Designing an antibody against the RNA-binding domain of fly Adar

The target is a double-stranded RNA-binding domain from Drosophila melanogaster Adar, an enzyme that converts adenosine to inosine in RNA. The binding site spans beta strands, neighboring loops and the lysine-rich start of a helix.

Target sequence: QPKNTVAMLNELRHGLIYKLESQTGPVHAPLFTISVEVDGQKYLGQGRSKKVARIEAAATALRSFIQ

Starting antibody Fv: VH: EVQLVESGGGLVQPGGSLRLSCAASGFTFSDFWMNWVRQAPGKGLEWVGEIKSKSLKYTTHYAESVKGRFTISRDDSKNSLYLQMNSLKTEDTAVYYCARLSTNQYWSENPEYYESPWGQGTTVTVSS VL: DIVMTQTPLSLSVTPGQPASISCKSSQSLVYGDDPPEMNWVLQKPGQSPQRLIYEVSKRDSGVPDRFSGSGSGTDFTLKISRVEAEDVGVYYCMQAENLATFGQGTKLEIK

Predicted starting complex, target first:
């Protein structure tokens, strides 16, 4: 359910920019850190692929919204 | 209009130094990693090095062939990229290009983040 | 360093005929679910290089659809379905996933 968090966040805000903040670890097993800025706030996510890191960044941003 | 314009090439003797500049316009220069690529006469393209954006602390990486002799820097307030070349060798003779090579560092609806401009190049000749 | 190896290094093609250029990387380009930053760059005679294809198969704006890219893992291909006189130049594959490295180039000529 929260796995499609990038799409969910896009429904709330247009024009978001996800940015690669770091890539660490060995080439065959990298760890990616990606950020997304929403309403002036930066939210981070990590993952073993760039896609997973984006999903996690969006998840972090979504948790900041009061529902 | 997106542009990259290199300058500072010239003739220099082996062991000498030269500093190249690249002026950027038409895009948000500070957001992007920048690269130097060179091409020796009659040869293929060879990556020289990169400098990352401020958010990645301007980290630099270099090809083994130039490491320790070349230094990449940038001045985001002037939209400028630089290549300081020291201890030049005849093998460094080439046209030097500045370029944006990677688009896999941003994900956005803005097409600016997927452009890959190259400059016209500036020629460096290292000869006795 | 990731070595990119192109074949052939030279190609002479009759106008209107197809052309195919192969590019192999020394390591699998790591990319999870995203396509890797594997690009095709053309340098026409007397000009600066310009990108044609990025992320394996995505055409840049203004690139004719007779150009197509494909591949995965270590094996990548650029195809031109019908070569035209304006297609002459040197074609480079390159990866930008881990630093950047270029193939040797493939010179395309019209016979």
């Amino acid at each position: 359910q929260p796995k499609n968090t990038v799409a969910m966040l896009n429904e709330l805000r247009h024009g978001l920019i996800y940015k690669l903040e770091s890539q660490t670890g060995p080439v065959h097993a990298p760890l990616f850190t990606i950020s997304v800025e929403v309403d002036g706030q930066k939210y981070l996510g990590q993952g073993r692929s760039k896609k997973v890191a984006r999903i996690e960044a969006a998840a972090t941003a979504l948790r900041s919204f009061i529902q | 209009e997106v542009q990259l314009v290199e300058s500072g090439g010239g003739l220099v003797q082996p062991g000498g130094s030269l500093r190249l500049s690249c002026a950027a316009s038409g895009f948000t220069f500070s957001d992007f990693w920048m690269n130097w690529v060179r091409q020796a006469p009659g040869k293929g393209l060879e990556w020289v090095g990169e400098i990352k954006s401020k958010s990645l602390k301007y980290t630099t990486h270099y090809a083994e062939s130039v490491k320790g002799r070349f230094t990449i820097s940038r001045d985001d307030s002037k939209n400028s990229l630089y290549l300081q070349m020291n201890s030049l060798k005849t093998e460094d003779t080439a046209v030097y290009y500045c370029a944006r090579l990677s688009t896999n560092q941003y994900w956005s609806e803005n097409p600016e983040y997927y452009e890959s401009p190259w400059g016209q190049g500036t020629t460096v000749t290292v000869s006795s | 360093d990731i070595v990119m190896t192109q074949t052939p290094l030279s190609l002479s093609v009759t106008p209107g005929q197809p052309a195919s250029i192969s590019c192999k990387s020394s390591q699998s380009l790591v990319y999870g679910d995203d396509p890797p930053e594997m690009n095709w760059v053309l340098q026409k005679p007397g000009q600066s290089p310009q990108r044609l294809i990025y992320e394996v198969s995505k055409r840049d704006s203004g690139v004719p659809d007779r150009f197509s890219g494909s591949g995965s893992g270590t094996d990548f291909t650029l195809k031109i379905s019908r070569v035209e006189a304006e297609d002459v130049g040197v074609y480079y594959c390159m990866q930008a996933e881990n630093l950047a490295t270029f193939g040797q180039g493939t010179k395309l000529e019209i016979k």

Antibody residues carry H: or L: for the heavy or light chain, and target residues have no prefix. Numbering runs sequentially along each chain. All structures and outcomes here come from computation, not from experiment.

In the starting model, CDR-H3 lies along the target strand from Ile17 to Leu20, CDR-H2 reaches Glu21, and CDR-L1 meets the helix at Lys51 and Arg54. Each design is made from, and compared with, the parent sequence, meaning the best one so far.

1. H:Leu56Met, in CDR-H2, ranks better and is carried forward. The leucine rests against Glu21 alone, whereas methionine lies across Leu20, Glu21 and Ser22. Its longer, unbranched side chain probably follows the surface of the strand more easily. Elsewhere, L:Asp34 settles against Lys51.

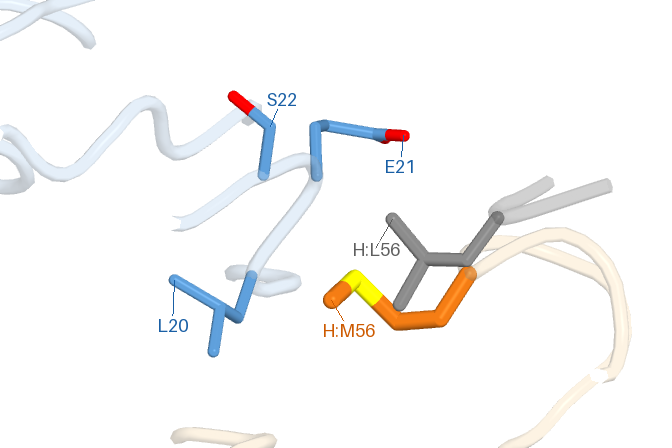
H:Leu56Met beside Leu20, Glu21 and Ser22, with the old side chain in gray, the new one in orange and target residues in blue. These views use one predicted model apiece and draw its polar contacts as dashes; a bond that most other predictions lack is treated as absent in the text.

2. H:Asn104Asp/H:Tyr106Ile/H:Glu109Asp/L:Met38Leu is a predicted gain, and all four mutations join the parent sequence. In CDR-H3, H:Asp104 keeps the backbone hydrogen bond to Lys50 and adds packing and a salt bridge, which neutral asparagine cannot form. H:Ile106 touches Ile17 as well as Lys19. H:Asp109 gives up a hydrogen bond to the Gly15 backbone, and L:38 has no lasting target contact with either side chain. Nearby, H:Asp31 pairs with Lys19 and H:Ser55 bonds to the Leu20 backbone. Charge pairing and a snugger fit are plausible causes, but this design cannot separate them.

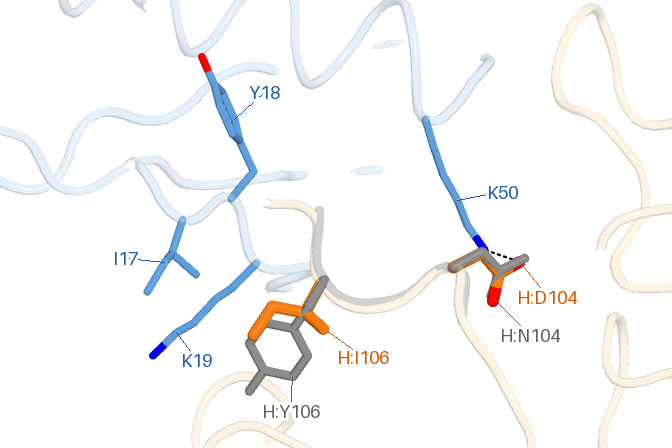
H:Tyr106Ile and H:Asn104Asp with Ile17, Tyr18, Lys19 and Lys50.

3. H:Gln105Asn, which shortens a CDR-H3 side chain by one carbon, is computed to be unfavorable. Both residues hydrogen-bond to Leu20 through the main chain, so the local contact does not explain the result. Farther off, H:Trp107 loses Lys19 and L:Asp33 loses its bond to Ser49, while L:Tyr31 gains contacts with Val27, Pro30 and Phe32. Glutamine stays.

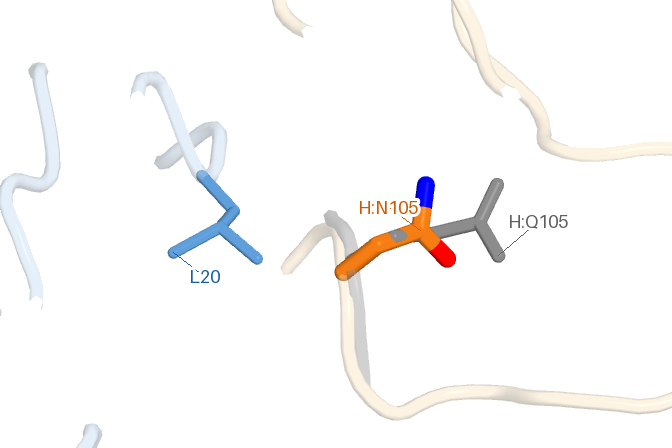
H:Gln105Asn next to Leu20 of the target.

4. H:Trp33Phe/L:Gly32Lys ranks better and becomes the parent sequence. The smaller ring in CDR-H1 gives up tryptophan's contact with Leu20. In CDR-L1, lysine lies against Arg48 and Ser49, where glycine offers nothing, and neighboring L:Tyr31 now meets Pro30 and bonds to the Arg48 backbone. Lysine beside arginine is no charge match, so any benefit probably comes from packing or a firmer loop. Neither mutation is tested alone.

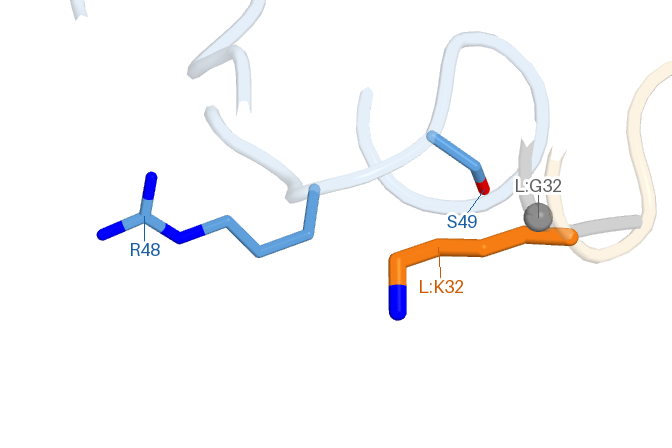
L:Gly32Lys alongside Arg48 and Ser49.

5. H:Gln105Asn, now made in the updated parent sequence, ranks about the same and is not kept. Asparagine preserves the main-chain bond and adds some packing against Leu20. That may be offset by packing lost between H:Asp104 and Lys50, H:Trp107 and Lys19, and L:Tyr31 and Pro30. Comparison with design 3 suggests that a mutation's effect depends on the sequence around it.

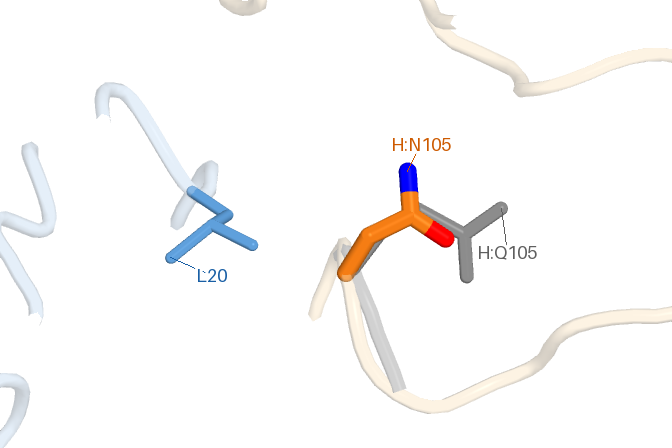
H:Gln105Asn and the target's Leu20.

6. H:Ser55His, in CDR-H2, brings no clear predicted change. Like serine, histidine touches Lys19 and hydrogen-bonds to the Leu20 backbone, so the larger polar side chain appears to do the same job. Across the interface, L:Tyr31 trades its bond with Arg48 for one with His28. The parent sequence keeps serine.

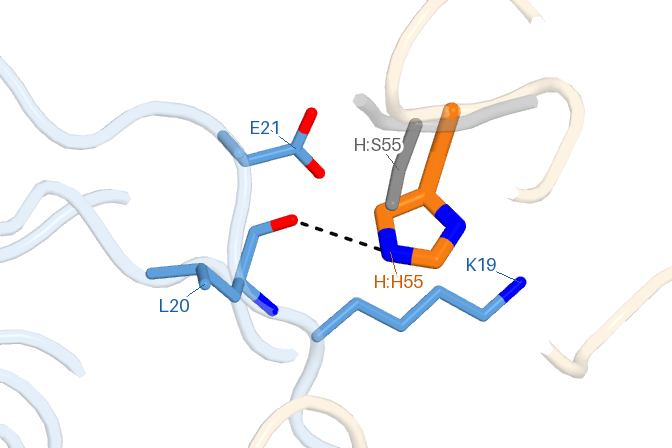
H:Ser55His near Lys19, Leu20 and Glu21.

7. H:Met56Leu/L:Lys32Gly restores two starting residues and is a predicted loss. Leucine reaches Leu20 and Glu21 but not Ser22. Glycine forfeits the packing against Arg48 and Ser49, and the bond from L:Tyr31 to the Arg48 backbone goes too. This agrees with designs 1 and 4, although the cost cannot be divided between the two reversions. Methionine and lysine remain.

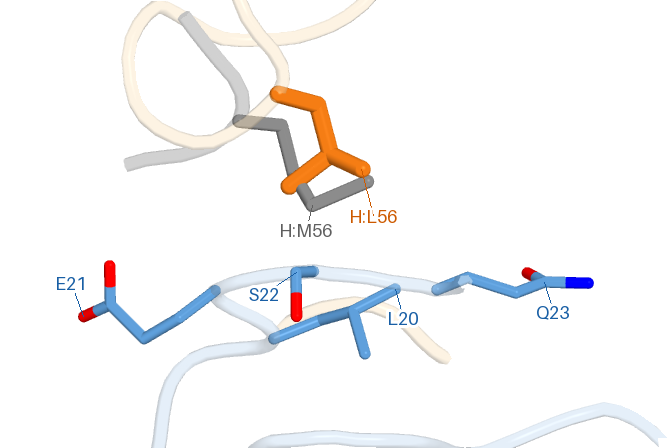
H:Met56Leu beside the strand from Leu20 to Gln23.

8. H:Ile106Tyr, a single reversion in CDR-H3, ranks far worse and is dropped. Tyrosine touches Ile17 and Lys19 just as isoleucine does, but its surroundings change: H:Ser55 loses its bond to the Leu20 backbone, H:Asp104 its backbone bond to Lys50, and H:Met56 its contact with Glu21. The bulky ring probably shifts how the heavy chain sits on the strand. Because this mutation stands alone, it suggests that isoleucine contributes to the gain in design 2.

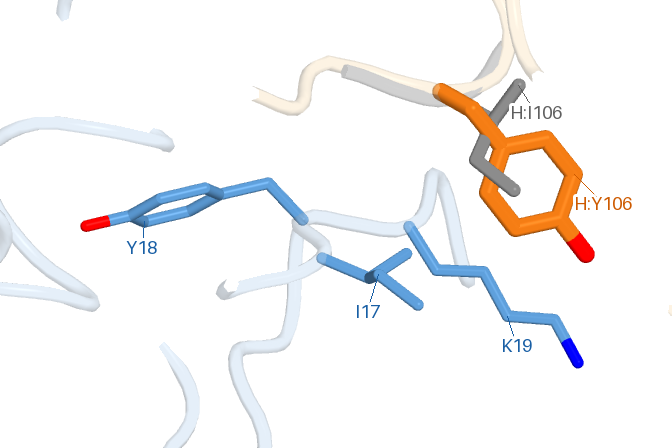
H:Ile106Tyr with Ile17, Tyr18 and Lys19.

9. H:Met56Ile/H:Asp104Glu is computed to be unfavorable, leaving the parent sequence unchanged. Branched isoleucine keeps Leu20 and Ser22 but misses Glu21. Glutamate retains the backbone bond and packing with Lys50, yet the salt bridge disappears. The charge is the same, so the extra carbon may put the carboxylate out of position. Either mutation could account for the loss.

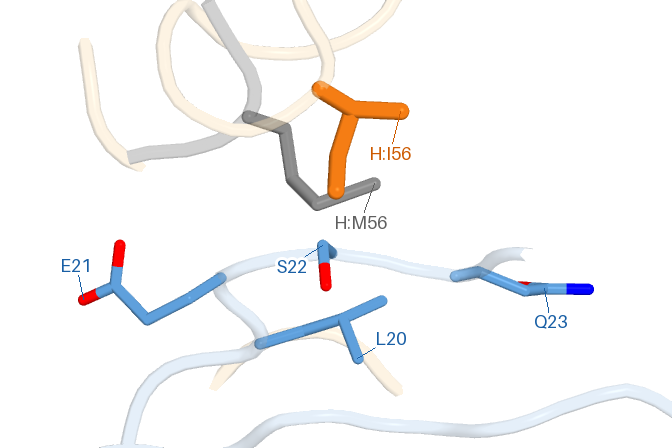
H:Met56Ile with Leu20, Glu21, Ser22 and Gln23.

10. L:Asp34Trp, in CDR-L1, ranks worse and is set aside. Aspartate sits against Ser49 and Lys50 and hydrogen-bonds to the backbone of Lys50 and Lys51. The first turn of a helix exposes backbone NH groups, which are natural partners for a small acidic side chain. Tryptophan lies against Lys50, Lys51 and Arg54 without those bonds, and its surface apparently cannot compensate. L:Tyr31 and L:Lys32 also let go of Arg48.

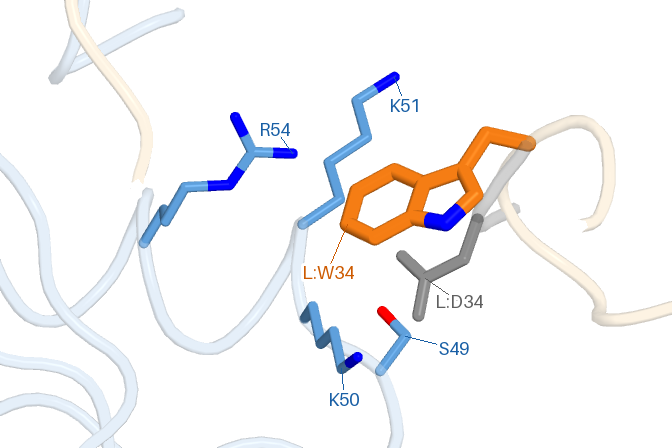
L:Asp34Trp among Ser49, Lys50, Lys51 and Arg54.

11. L:Tyr31Gln/L:Lys32Tyr gives a predicted loss and is not adopted. Glutamine only grazes Val27, Pro30 and Phe32, in place of tyrosine's packing against Pro30 and bond to the Arg48 backbone. The new tyrosine at L:32 touches and hydrogen-bonds to Arg48 but leaves Ser49, and L:Asp33 slips off Lys51. A new hydrogen bond evidently does not guarantee a better design.

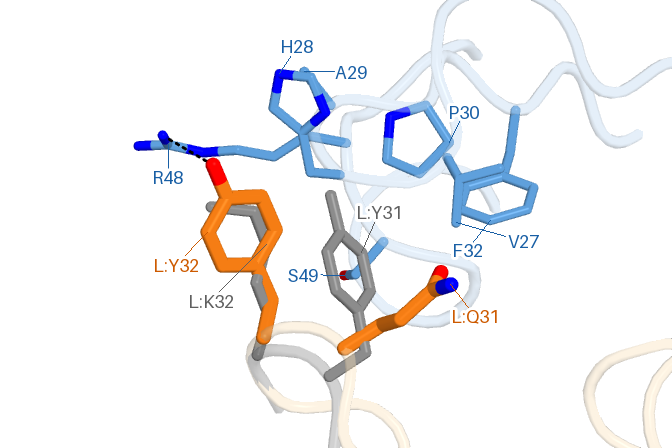
L:Tyr31Gln/L:Lys32Tyr with the Val27 to Pro30 loop, Phe32, Arg48 and Ser49.

12. L:Tyr31Leu/L:Lys32Trp comes out about level with the parent sequence, which stays in place. Leucine makes no lasting contact, and tryptophan rests against Arg48 alone. Losing the L:Tyr31 contacts is therefore not always costly, perhaps because a broad indole ring against arginine makes up for them. The contacts do not clearly explain why this pair fares differently from the previous one.

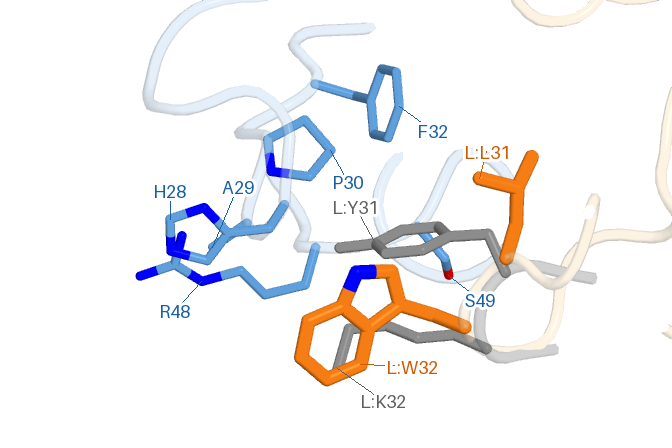
L:Tyr31Leu/L:Lys32Trp near His28, Ala29, Pro30, Phe32, Arg48 and Ser49.

13. L:Asp33Tyr is computed to be unfavorable. Aspartate hydrogen-bonds to Ser49 and lies against Lys51, while tyrosine touches Ser49 and Val52 without the bond. L:Tyr31 also loses its hold on Pro30 and Arg48. A short, negatively charged side chain probably suits this polar, basic spot better than a ring, and aspartate is retained.

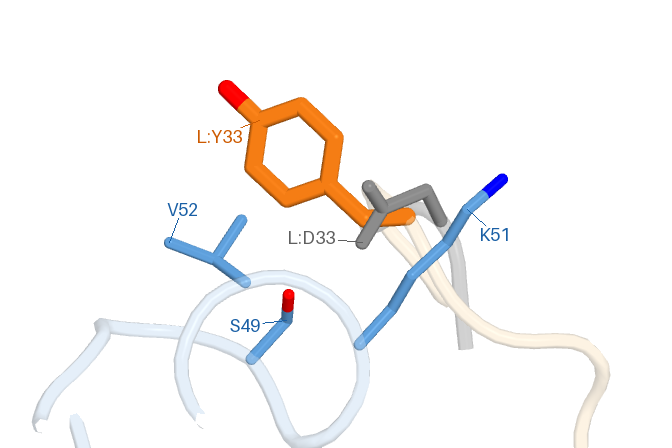
L:Asp33Tyr beside Ser49, Lys51 and Val52.

14. H:Met56Asn/H:Gln105Asp/H:Trp107Phe/L:Tyr31Asp produces a large predicted loss and is discarded. H:Trp107 nestles between strand and helix, touching Tyr18, Lys19, Leu20, Ile34, Lys50 and Arg54, of which phenylalanine reaches only Tyr18 and Arg54. The main-chain bonds at H:105 and H:107 survive. H:Asn56 exchanges methionine's packing for a bond to the Leu20 backbone, and L:Asp31 leaves Pro30 and Arg48 to merely brush Ser49 and Lys50. The underfilled tryptophan site is a likely contributor, though four simultaneous mutations leave that unproven.

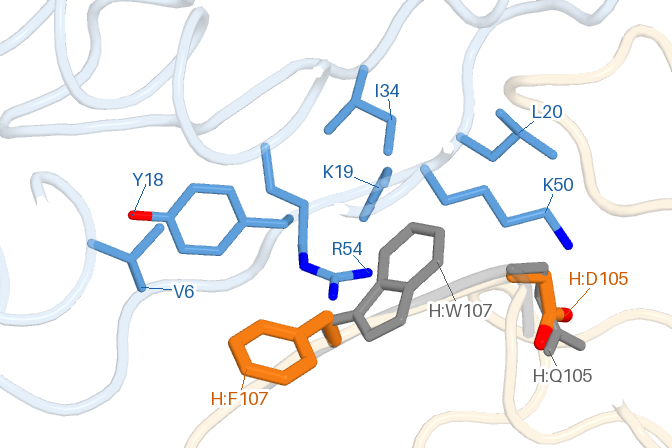
H:Trp107Phe and H:Gln105Asp with Tyr18, Lys19, Leu20, Ile34, Lys50 and Arg54.

15. H:Asp31Lys/H:Met56Leu/H:Ile106Tyr/L:Val30Asp ranks far worse, so none is kept. Reversing the charge at H:31 removes the salt bridge to Lys19, leucine only skims Glu21 and Ser22, and L:30 has no stable contact before or after. H:Tyr106 still touches Ile17 and Lys19, but the same hydrogen bonds to Leu20 and Lys50 vanish as in design 8. The tyrosine could thus explain much of the drop.

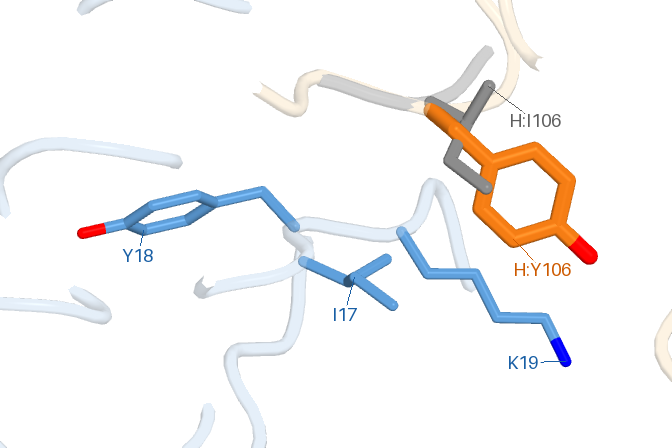
H:Ile106Tyr beside the strand from Ile17 to Lys19.

16. L:Asn98Arg, in CDR-L3, is a slight predicted gain and enters the parent sequence. Asparagine has no consistent contact with the target, and the longer arginine just reaches Val27 at the rim of the site. So faint a contact offers little explanation for the improvement.

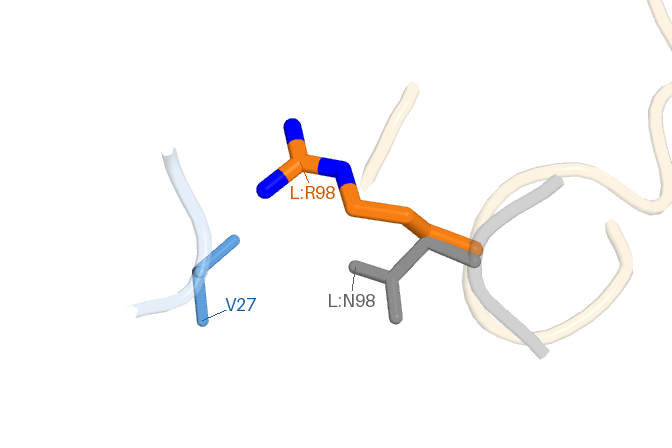
L:Asn98Arg and the target's Val27.

17. H:Asp104Tyr/H:Gln105Leu/H:Ile106Phe/H:Ser108Phe is computed to be strongly unfavorable and is not carried forward. In the parent sequence, these CDR-H3 residues pair with Lys50, cover Ile17 and Lys19, and bond to the backbone of Leu20 and Leu16. The mutant cannot be placed reliably on the target, so its contacts are unknown. Plausibly, so much hydrophobic bulk stops the loop from lying along the strand.

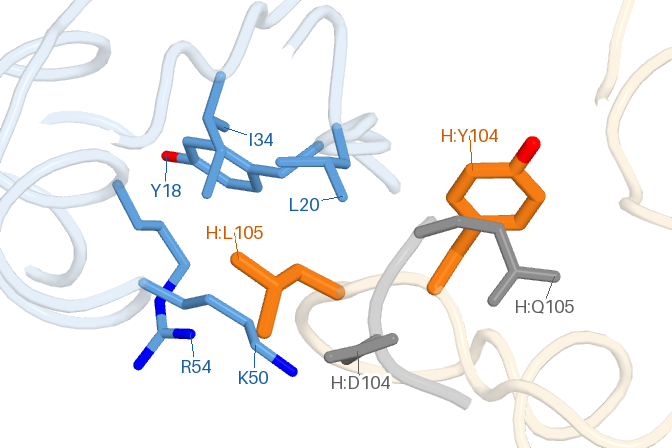
H:Gln105Leu and H:Asp104Tyr with Tyr18, Leu20, Ile34, Lys50 and Arg54, the old binder laid onto the new pose.

18. H:Asp31Glu/L:Asp33Leu ranks worse, and the parent sequence stands. Glutamate keeps the salt bridge to Lys19 and adds packing there. Leucine stays against Lys51 and gains a backbone hydrogen bond to it, but loses the bond to Ser49, while L:Tyr31 parts from Pro30 and Arg48. The resemblance to design 13 points toward the light-chain mutation, though it is not isolated here.

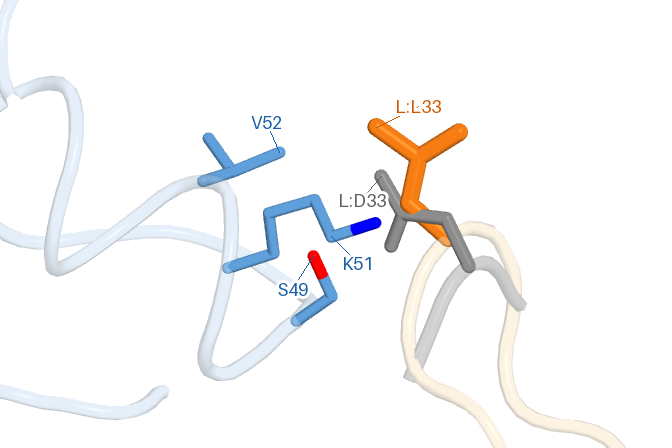
L:Asp33Leu with Ser49, Lys51 and Val52.

The best design overall is design 16, which ranks far better than the start and has a confidently predicted interface. It carries H:Trp33Phe/H:Leu56Met/H:Asn104Asp/H:Tyr106Ile/H:Glu109Asp and L:Gly32Lys/L:Met38Leu/L:Asn98Arg.

Final sequence: VH: EVQLVESGGGLVQPGGSLRLSCAASGFTFSDFFMNWVRQAPGKGLEWVGEIKSKSMKYTTHYAESVKGRFTISRDDSKNSLYLQMNSLKTEDTAVYYCARLSTDQIWSDNPEYYESPWGQGTTVTVSS VL: DIVMTQTPLSLSVTPGQPASISCKSSQSLVYKDDPPELNWVLQKPGQSPQRLIYEVSKRDSGVPDRFSGSGSGTDFTLKISRVEAEDVGVYYCMQAERLATFGQGTKLEIK

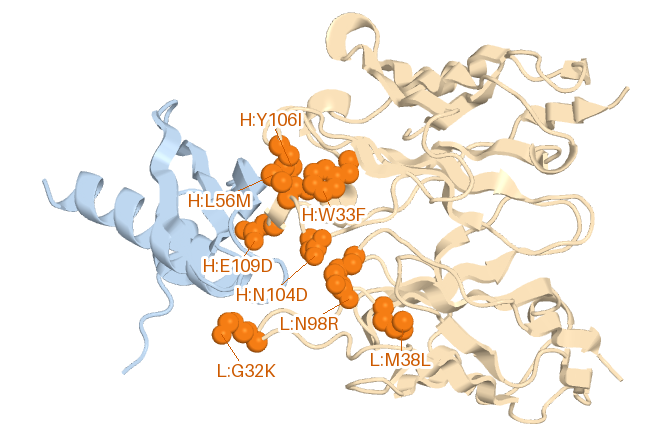
The final complex, with the target in pale blue, the binder in pale orange and side chains that differ from the start as orange spheres.

Against this target, the predictions favor a CDR-H3 that runs along the strand, with main-chain hydrogen bonds from H:105 to Leu20 and from H:107 to Tyr18. The clearest single preference is for compact isoleucine over tyrosine at H:106, facing Ile17 and Lys19. The best models also have tryptophan at H:107 filling the space between strand and helix, and flexible methionine at H:56 stretching from Leu20 to Ser22. At H:55, serine or histidine can supply the bond to the Leu20 backbone.

Around that core, the predictions favor short acidic side chains: H:Asp31 for Lys19, H:Asp104 for Lys50, L:Asp33 for Ser49 and L:Asp34 for the backbone at the start of the helix. Near Arg48 there is some latitude, as tyrosine and lysine at L:31 and L:32 rank about level with leucine and tryptophan, though glutamine and tyrosine fall behind. The changes to avoid are an aromatic ring at H:106, hydrophobic replacements for the CDR-L1 aspartates and, on the evidence of combined mutations only, shrinking H:Trp107, breaking either salt bridge or crowding CDR-H3 with bulky residues.